Biochemist: Which surface of the target, a putative phage DNA packaging-like protein from Bacillota, does our nanobody cover at the outset?

Target: MSEQANTTAAAEVSSEYLSDIRLRVRSSVDKLDGEIKDLILAARADLVRGGVLPARAADEDDPLVKQAISTYVKAEFGLDNDDADKYRASFRSQKIALSMASEYIEPTEEV

Starting nanobody: DVQLQASGGGSVQAGGSLRLSCVASQNVSSFNLLGWYRQVPGSQRERVALIVVQNTYYAGSVEGRFTISRDNAKNSIYLQMNNLKPEDSAVYYCRATRDDSYWGQGTQVTVSS

Predicted starting complex, target first:
């Protein structure tokens, strides 16, 4: 069911993915990992609401999704307010691009 | 489209309190990020407080003094501001994010020493 898959995708953030995003937002403080994890989950939810399939938004090996998530976290983590609106605009552009590609918004056809 | 209406600003002496309100035109439970930001003219907008998924996060300068909350029944987000200082003077903006990001029009907070 889409609700169950949504919940599972939102609840699972691997330690490797969290570490990669932490590096991209230039945080070395582990006690902030809870905030970064929650921002990753919020970014996935944002993509899903924009039409991206939950399984695709949660695909930690997808480089385009990873870039979008990283951009969202850069905007909202609060490390550099000077560029926050730039990152927000970039995330919106990346979300639109993902939502225009059938592989991110449509289930795979059966053979 | 989502519209946000911010209110509750005003003038107060240092040490005072204010409660900001932000009413959404749609169900606030559907948003994955809710927040308050503030801006002084000539400066960049800065994060004050967030609700992300189910947890709250605060700027270090307001932690312990400010509390963000939401009331899903009233489609509202609040910022309780206690022990206000002159450096808290700013225009405060609420924000909600779902399929896009939506901003309130701002409400002025002025704290005199």

Structural biologist: It covers a largely charged patch. Binder Val52 and Tyr57 lie against target Asp38, while binder Arg47, Arg95 and Asp100 form salt bridges with target Glu35, Glu76 and Arg92, respectively. Numbering is sequential along each chain, not an antibody scheme. The structures and every change in binding come from a predictive model, not from measurement.

Biochemist: What does the first step, V53W, do?

Structural biologist: Predicted affinity rises. In CDR2, the binder's valine only grazes target Asp38, Leu41 and Ala42. Tryptophan rests against them, reaches Ala45 and hydrogen-bonds to the Asp38 backbone. The larger ring probably fills space that valine leaves open, and it is carried forward.

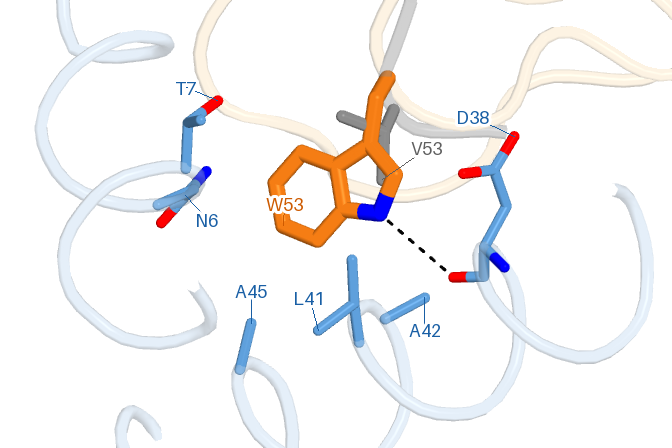
V53W near target Asp38, Leu41, Ala42 and Ala45, with the old side chain gray, the new one orange and target residues blue. In every panel, a dashed line is a polar contact in that particular model; a bond that most other predictions lack is treated as absent in the text.

Biochemist: And D100G, in CDR3?

Structural biologist: Computed binding goes down sharply, with no reliable placement of the nanobody. In the best design so far, binder Asp100 only brushes target Arg92 and Lys95. Those light contacts hardly explain the loss, though glycine may loosen the loop.

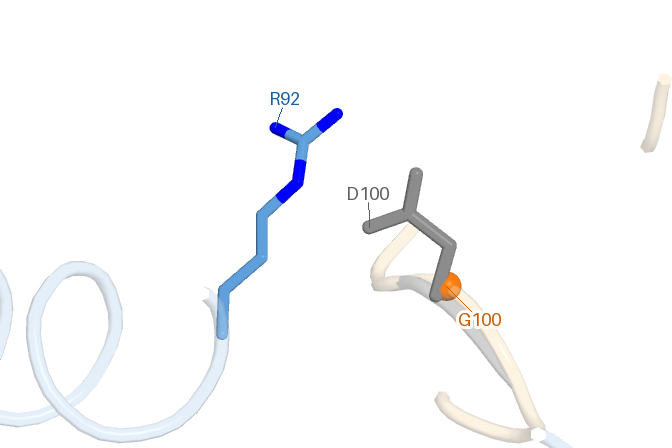
D100G overlaid on the earlier pose, near target Arg92.

Biochemist: How about T97R, in the same loop?

Structural biologist: The calculation strongly disfavors it. Binder Thr97 sits at the edge of contact with target Asp46 and Tyr72. Arginine might be too long for that spot, but the variant's pose is too uncertain to say.

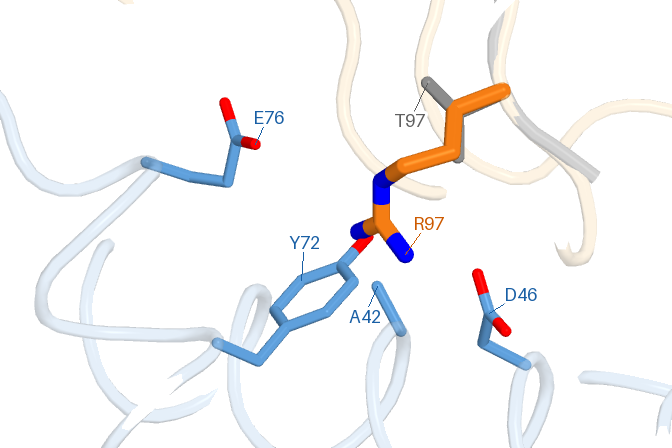
T97R overlaid on the earlier pose, near target Asp46 and Tyr72.

Biochemist: What happens with N32E?

Structural biologist: Predicted affinity falls steeply. Binder Asn32, in CDR1, lies against target Ala42, whereas the glutamate variant finds no convincing arrangement. A negative charge near target Asp46 could be the trouble.

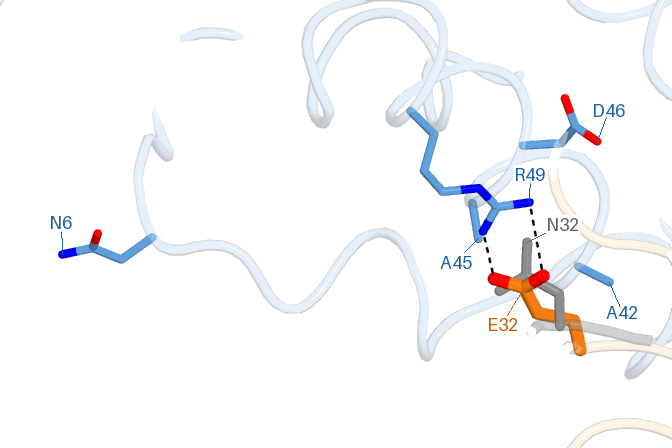
N32E with target Ala42, Asp46 and Arg49.

Biochemist: What about Y57K, in CDR2?

Structural biologist: It is predicted to destabilize the complex greatly. Binder Tyr57 leans on target Glu35 and Asp38, hydrogen-bonding to Asp38 and the Gly34 backbone. Lysine's contacts can't be assigned, but positive charge apparently cannot replace the ring and hydroxyl, even beside acidic residues.

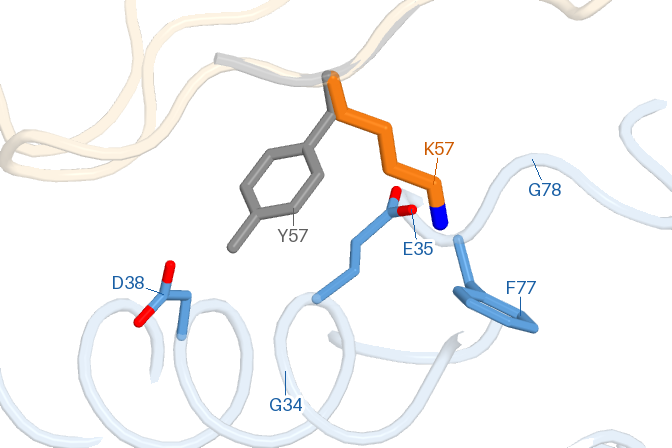
Y57K overlaid on the earlier pose, near target Gly34, Glu35 and Asp38.

Biochemist: And exchanging one aromatic for another, W53Y?

Structural biologist: Computed binding drops a long way, and the pose becomes uncertain. Binder Trp53 reaches from target Asp38 to Ala45. Since valine and tyrosine both do worse, I infer that the indole's breadth or hydrogen-bond geometry matters.

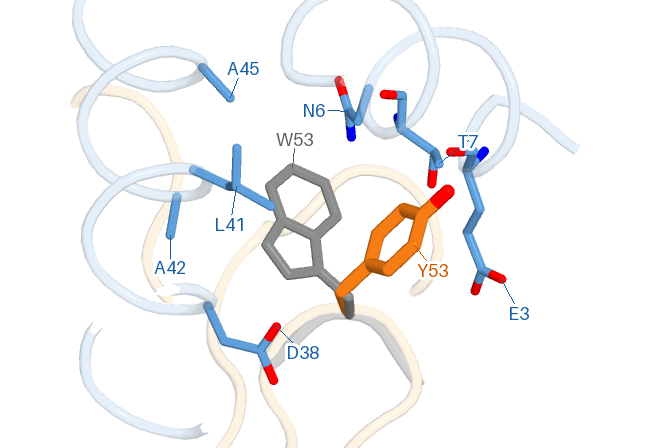
W53Y overlaid on the earlier pose, near target Asp38, Leu41, Ala42 and Ala45.

Biochemist: How does the neighboring mutation V52H fare?

Structural biologist: It is heavily disfavored by the calculation. Binder Val52 nestles against target Asp38 and Leu39. Histidine is bigger and more polar and may not fit, although there is no dependable structure to confirm that.

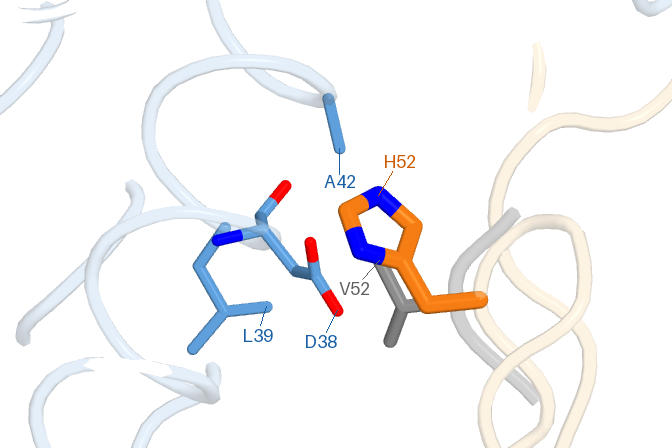
V52H overlaid on the earlier pose, near target Asp38, Leu39 and Ala42.

Biochemist: What comes of L33F, in CDR1?

Structural biologist: Predicted affinity falls markedly. Binder Leu33 touches target Glu76, and with phenylalanine the model cannot place the nanobody securely. The rigid ring may crowd the interface. The best design so far still carries only V53W.

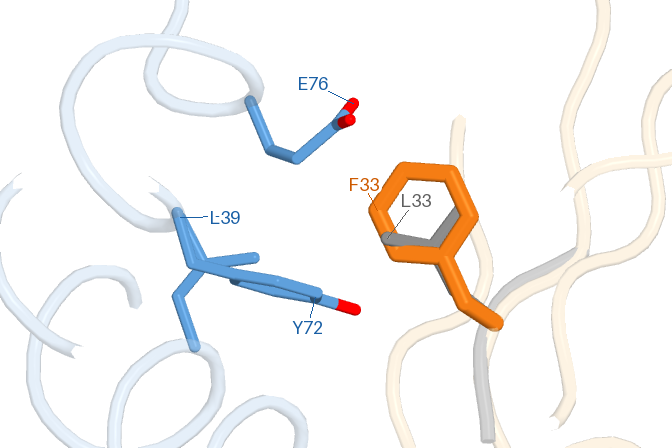
L33F overlaid on the earlier pose, near target Leu39, Tyr72 and Glu76.

Biochemist: What does R95F do in CDR3?

Structural biologist: Computed binding goes up. Binder Arg95 pairs with target Glu76 but also presses against the like-charged Arg88. With phenylalanine the pose shifts: the ring meets target Ala97, and binder Arg98 no longer sits near target Arg49. Less repulsion and a new nonpolar contact plausibly outweigh the lost salt bridge. R95F is kept alongside V53W.

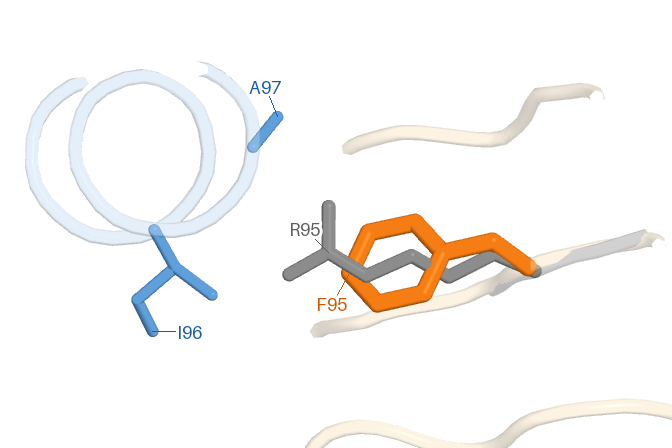
R95F near target Ile96 and Ala97, with the old binder laid onto the new pose.

Biochemist: What does D100G do on this background?

Structural biologist: Predicted affinity again falls sharply. The pose moves, yet neither aspartate nor glycine holds a consistent contact with the target, so contacts don't explain it. Both results with glycine would fit a role for aspartate in shaping CDR3.

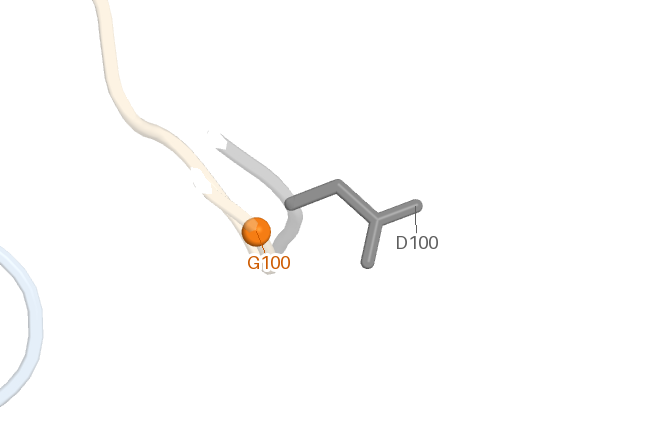
D100G, with no target residue close enough to draw.

Biochemist: And S101Q, next door?

Structural biologist: The calculation disfavors it by a wide margin. Binder Ser101 only skims target Ile96, and the glutamine variant has no trustworthy pose. The cause is unclear from so slight a contact.

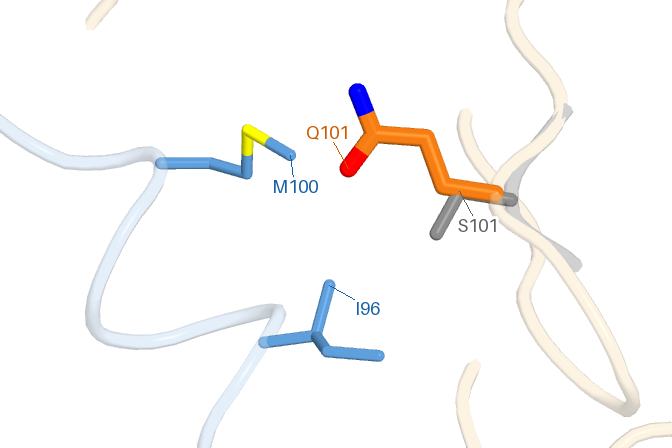
S101Q overlaid on the earlier pose, near target Ile96 and Met100.

Biochemist: How does T97D turn out?

Structural biologist: It is predicted to destabilize the complex severely. Binder Thr97 now rests against target Ser93, while aspartate leaves the docking unresolved. Burying a charge there could be costly.

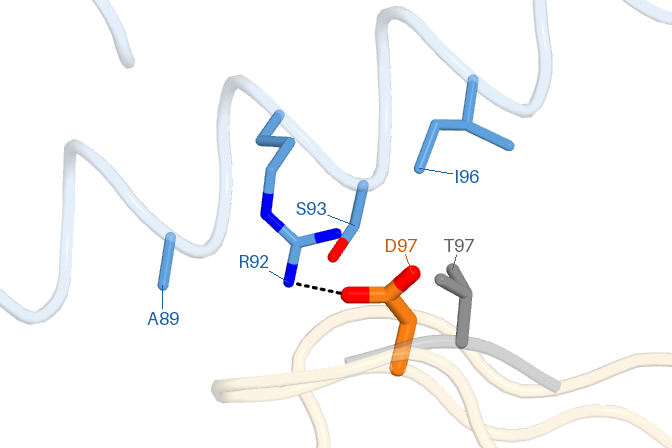
T97D with target Ala89, Arg92, Ser93 and Ile96.

Biochemist: What about the L33V step?

Structural biologist: Predicted affinity rises. Valine contacts target Ser93, Gln94 and Ala97, just as leucine does, but the pose shifts. Binder Asn32 gains contact with target Ser93, and binder Arg45, in the framework, gains hydrogen bonds to the target's Met100 backbone and, through its own backbone, to Ser102. A shorter side chain may let the surfaces settle together, consistent with bulky phenylalanine faring poorly on the earlier background. L33V joins the best design so far.

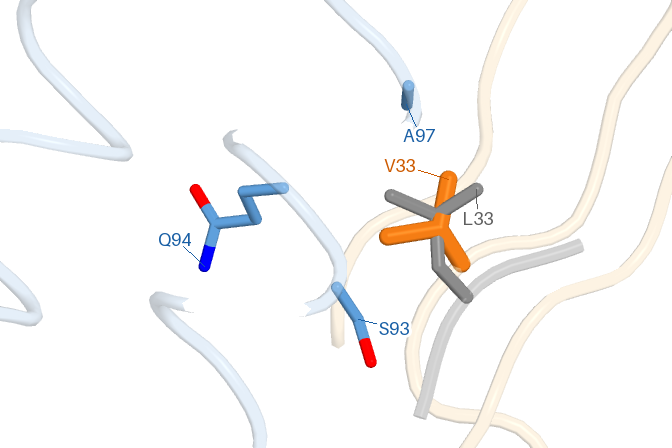
L33V with target Ser93, Gln94 and Ala97.

Biochemist: And T97R in this setting?

Structural biologist: Computed binding goes down steeply again. Binder Thr97 still lies against target Ser93, and arginine yields no credible complex. With both charges disfavored, the position seems to suit something small and neutral.

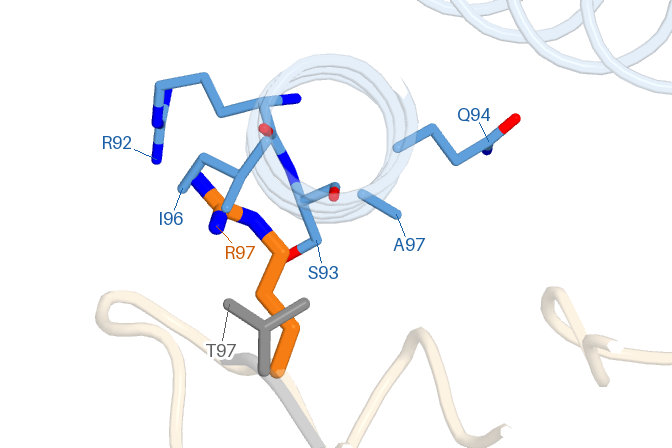
T97R overlaid on the earlier pose, near target Arg92, Ser93 and Ile96.

Biochemist: What is the result of S30T?

Structural biologist: Predicted affinity is essentially unchanged. Neither serine nor threonine at this CDR1 position keeps a lasting contact with the target, so the extra methyl probably has nothing to engage. Serine stays.

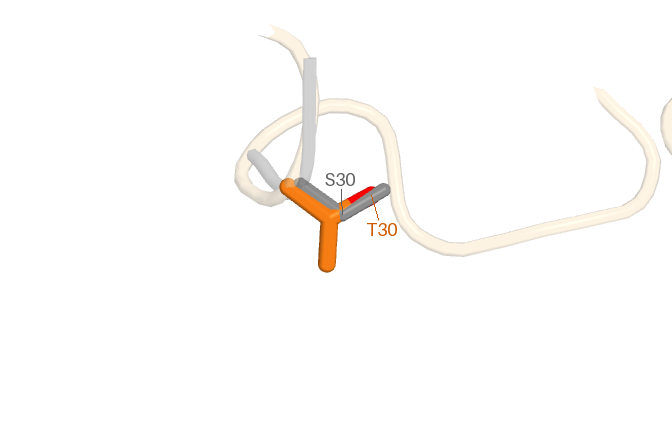
S30T, with no target residue near enough to show.

Biochemist: And T56S, in CDR2?

Structural biologist: Computed binding holds about level. Neither side chain engages the target steadily, which may be why removing the methyl matters little. Threonine is retained.

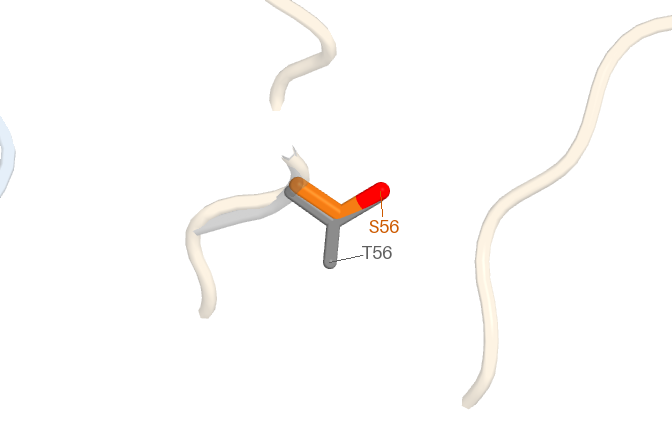
T56S, with no target residue within drawing range.

Biochemist: Which design comes out best overall?

Structural biologist: The one with L33V+V53W+R95F. Its predicted affinity is far above the starting nanobody's, and its interface is modelled with confidence.

Its sequence: DVQLQASGGGSVQAGGSLRLSCVASQNVSSFNVLGWYRQVPGSQRERVALIVWQNTYYAGSVEGRFTISRDNAKNSIYLQMNNLKPEDSAVYYCFATRDDSYWGQGTQVTVSS

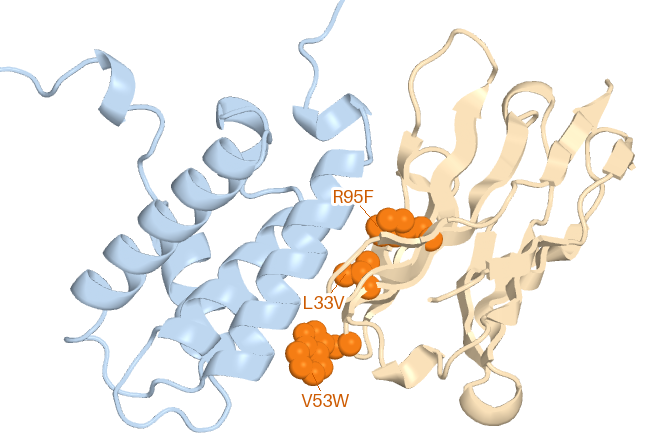
The whole final complex, with the target pale blue, the binder pale orange and the side chains changed by L33V+V53W+R95F as orange spheres.

Biochemist: So what does this target want from a binder?

Structural biologist: The predictions favor a mostly helical surface different from the starting patch, around target Pro63 to Gln67 and Lys86 to Glu106. It suits nonpolar side chains at binder positions 33 and 95: a compact valine against target Ser93, Gln94 and Ala97, and a phenylalanine against Ala97 and Met100. The binder's framework helps, with Tyr37 and Trp103 also on target Met100, and Gln44, Arg45 and Arg47 hydrogen-bonding along the target from Met100 to Glu106.

In CDR2 they favor large aromatics that can hydrogen-bond, beside a small hydrophobic residue. Binder Trp53 now lies on target Lys86, Tyr87 and Ser90, binder Tyr57 on target Pro63, Leu64 and Gln67, and binder Val52 on target Gln67 and Gln94. The substitutions at those positions all precede the change of site, so these preferences are less certain here.

Around target Ser93, the predictions favor small neutral residues, binder Asn32 and Thr97, and they favor keeping binder Asp100 and Ser101 despite their scant contact. They argue against charge at binder positions 32, 57, 95 and 97, extra bulk at 33, 52 and 101, and glycine at 100.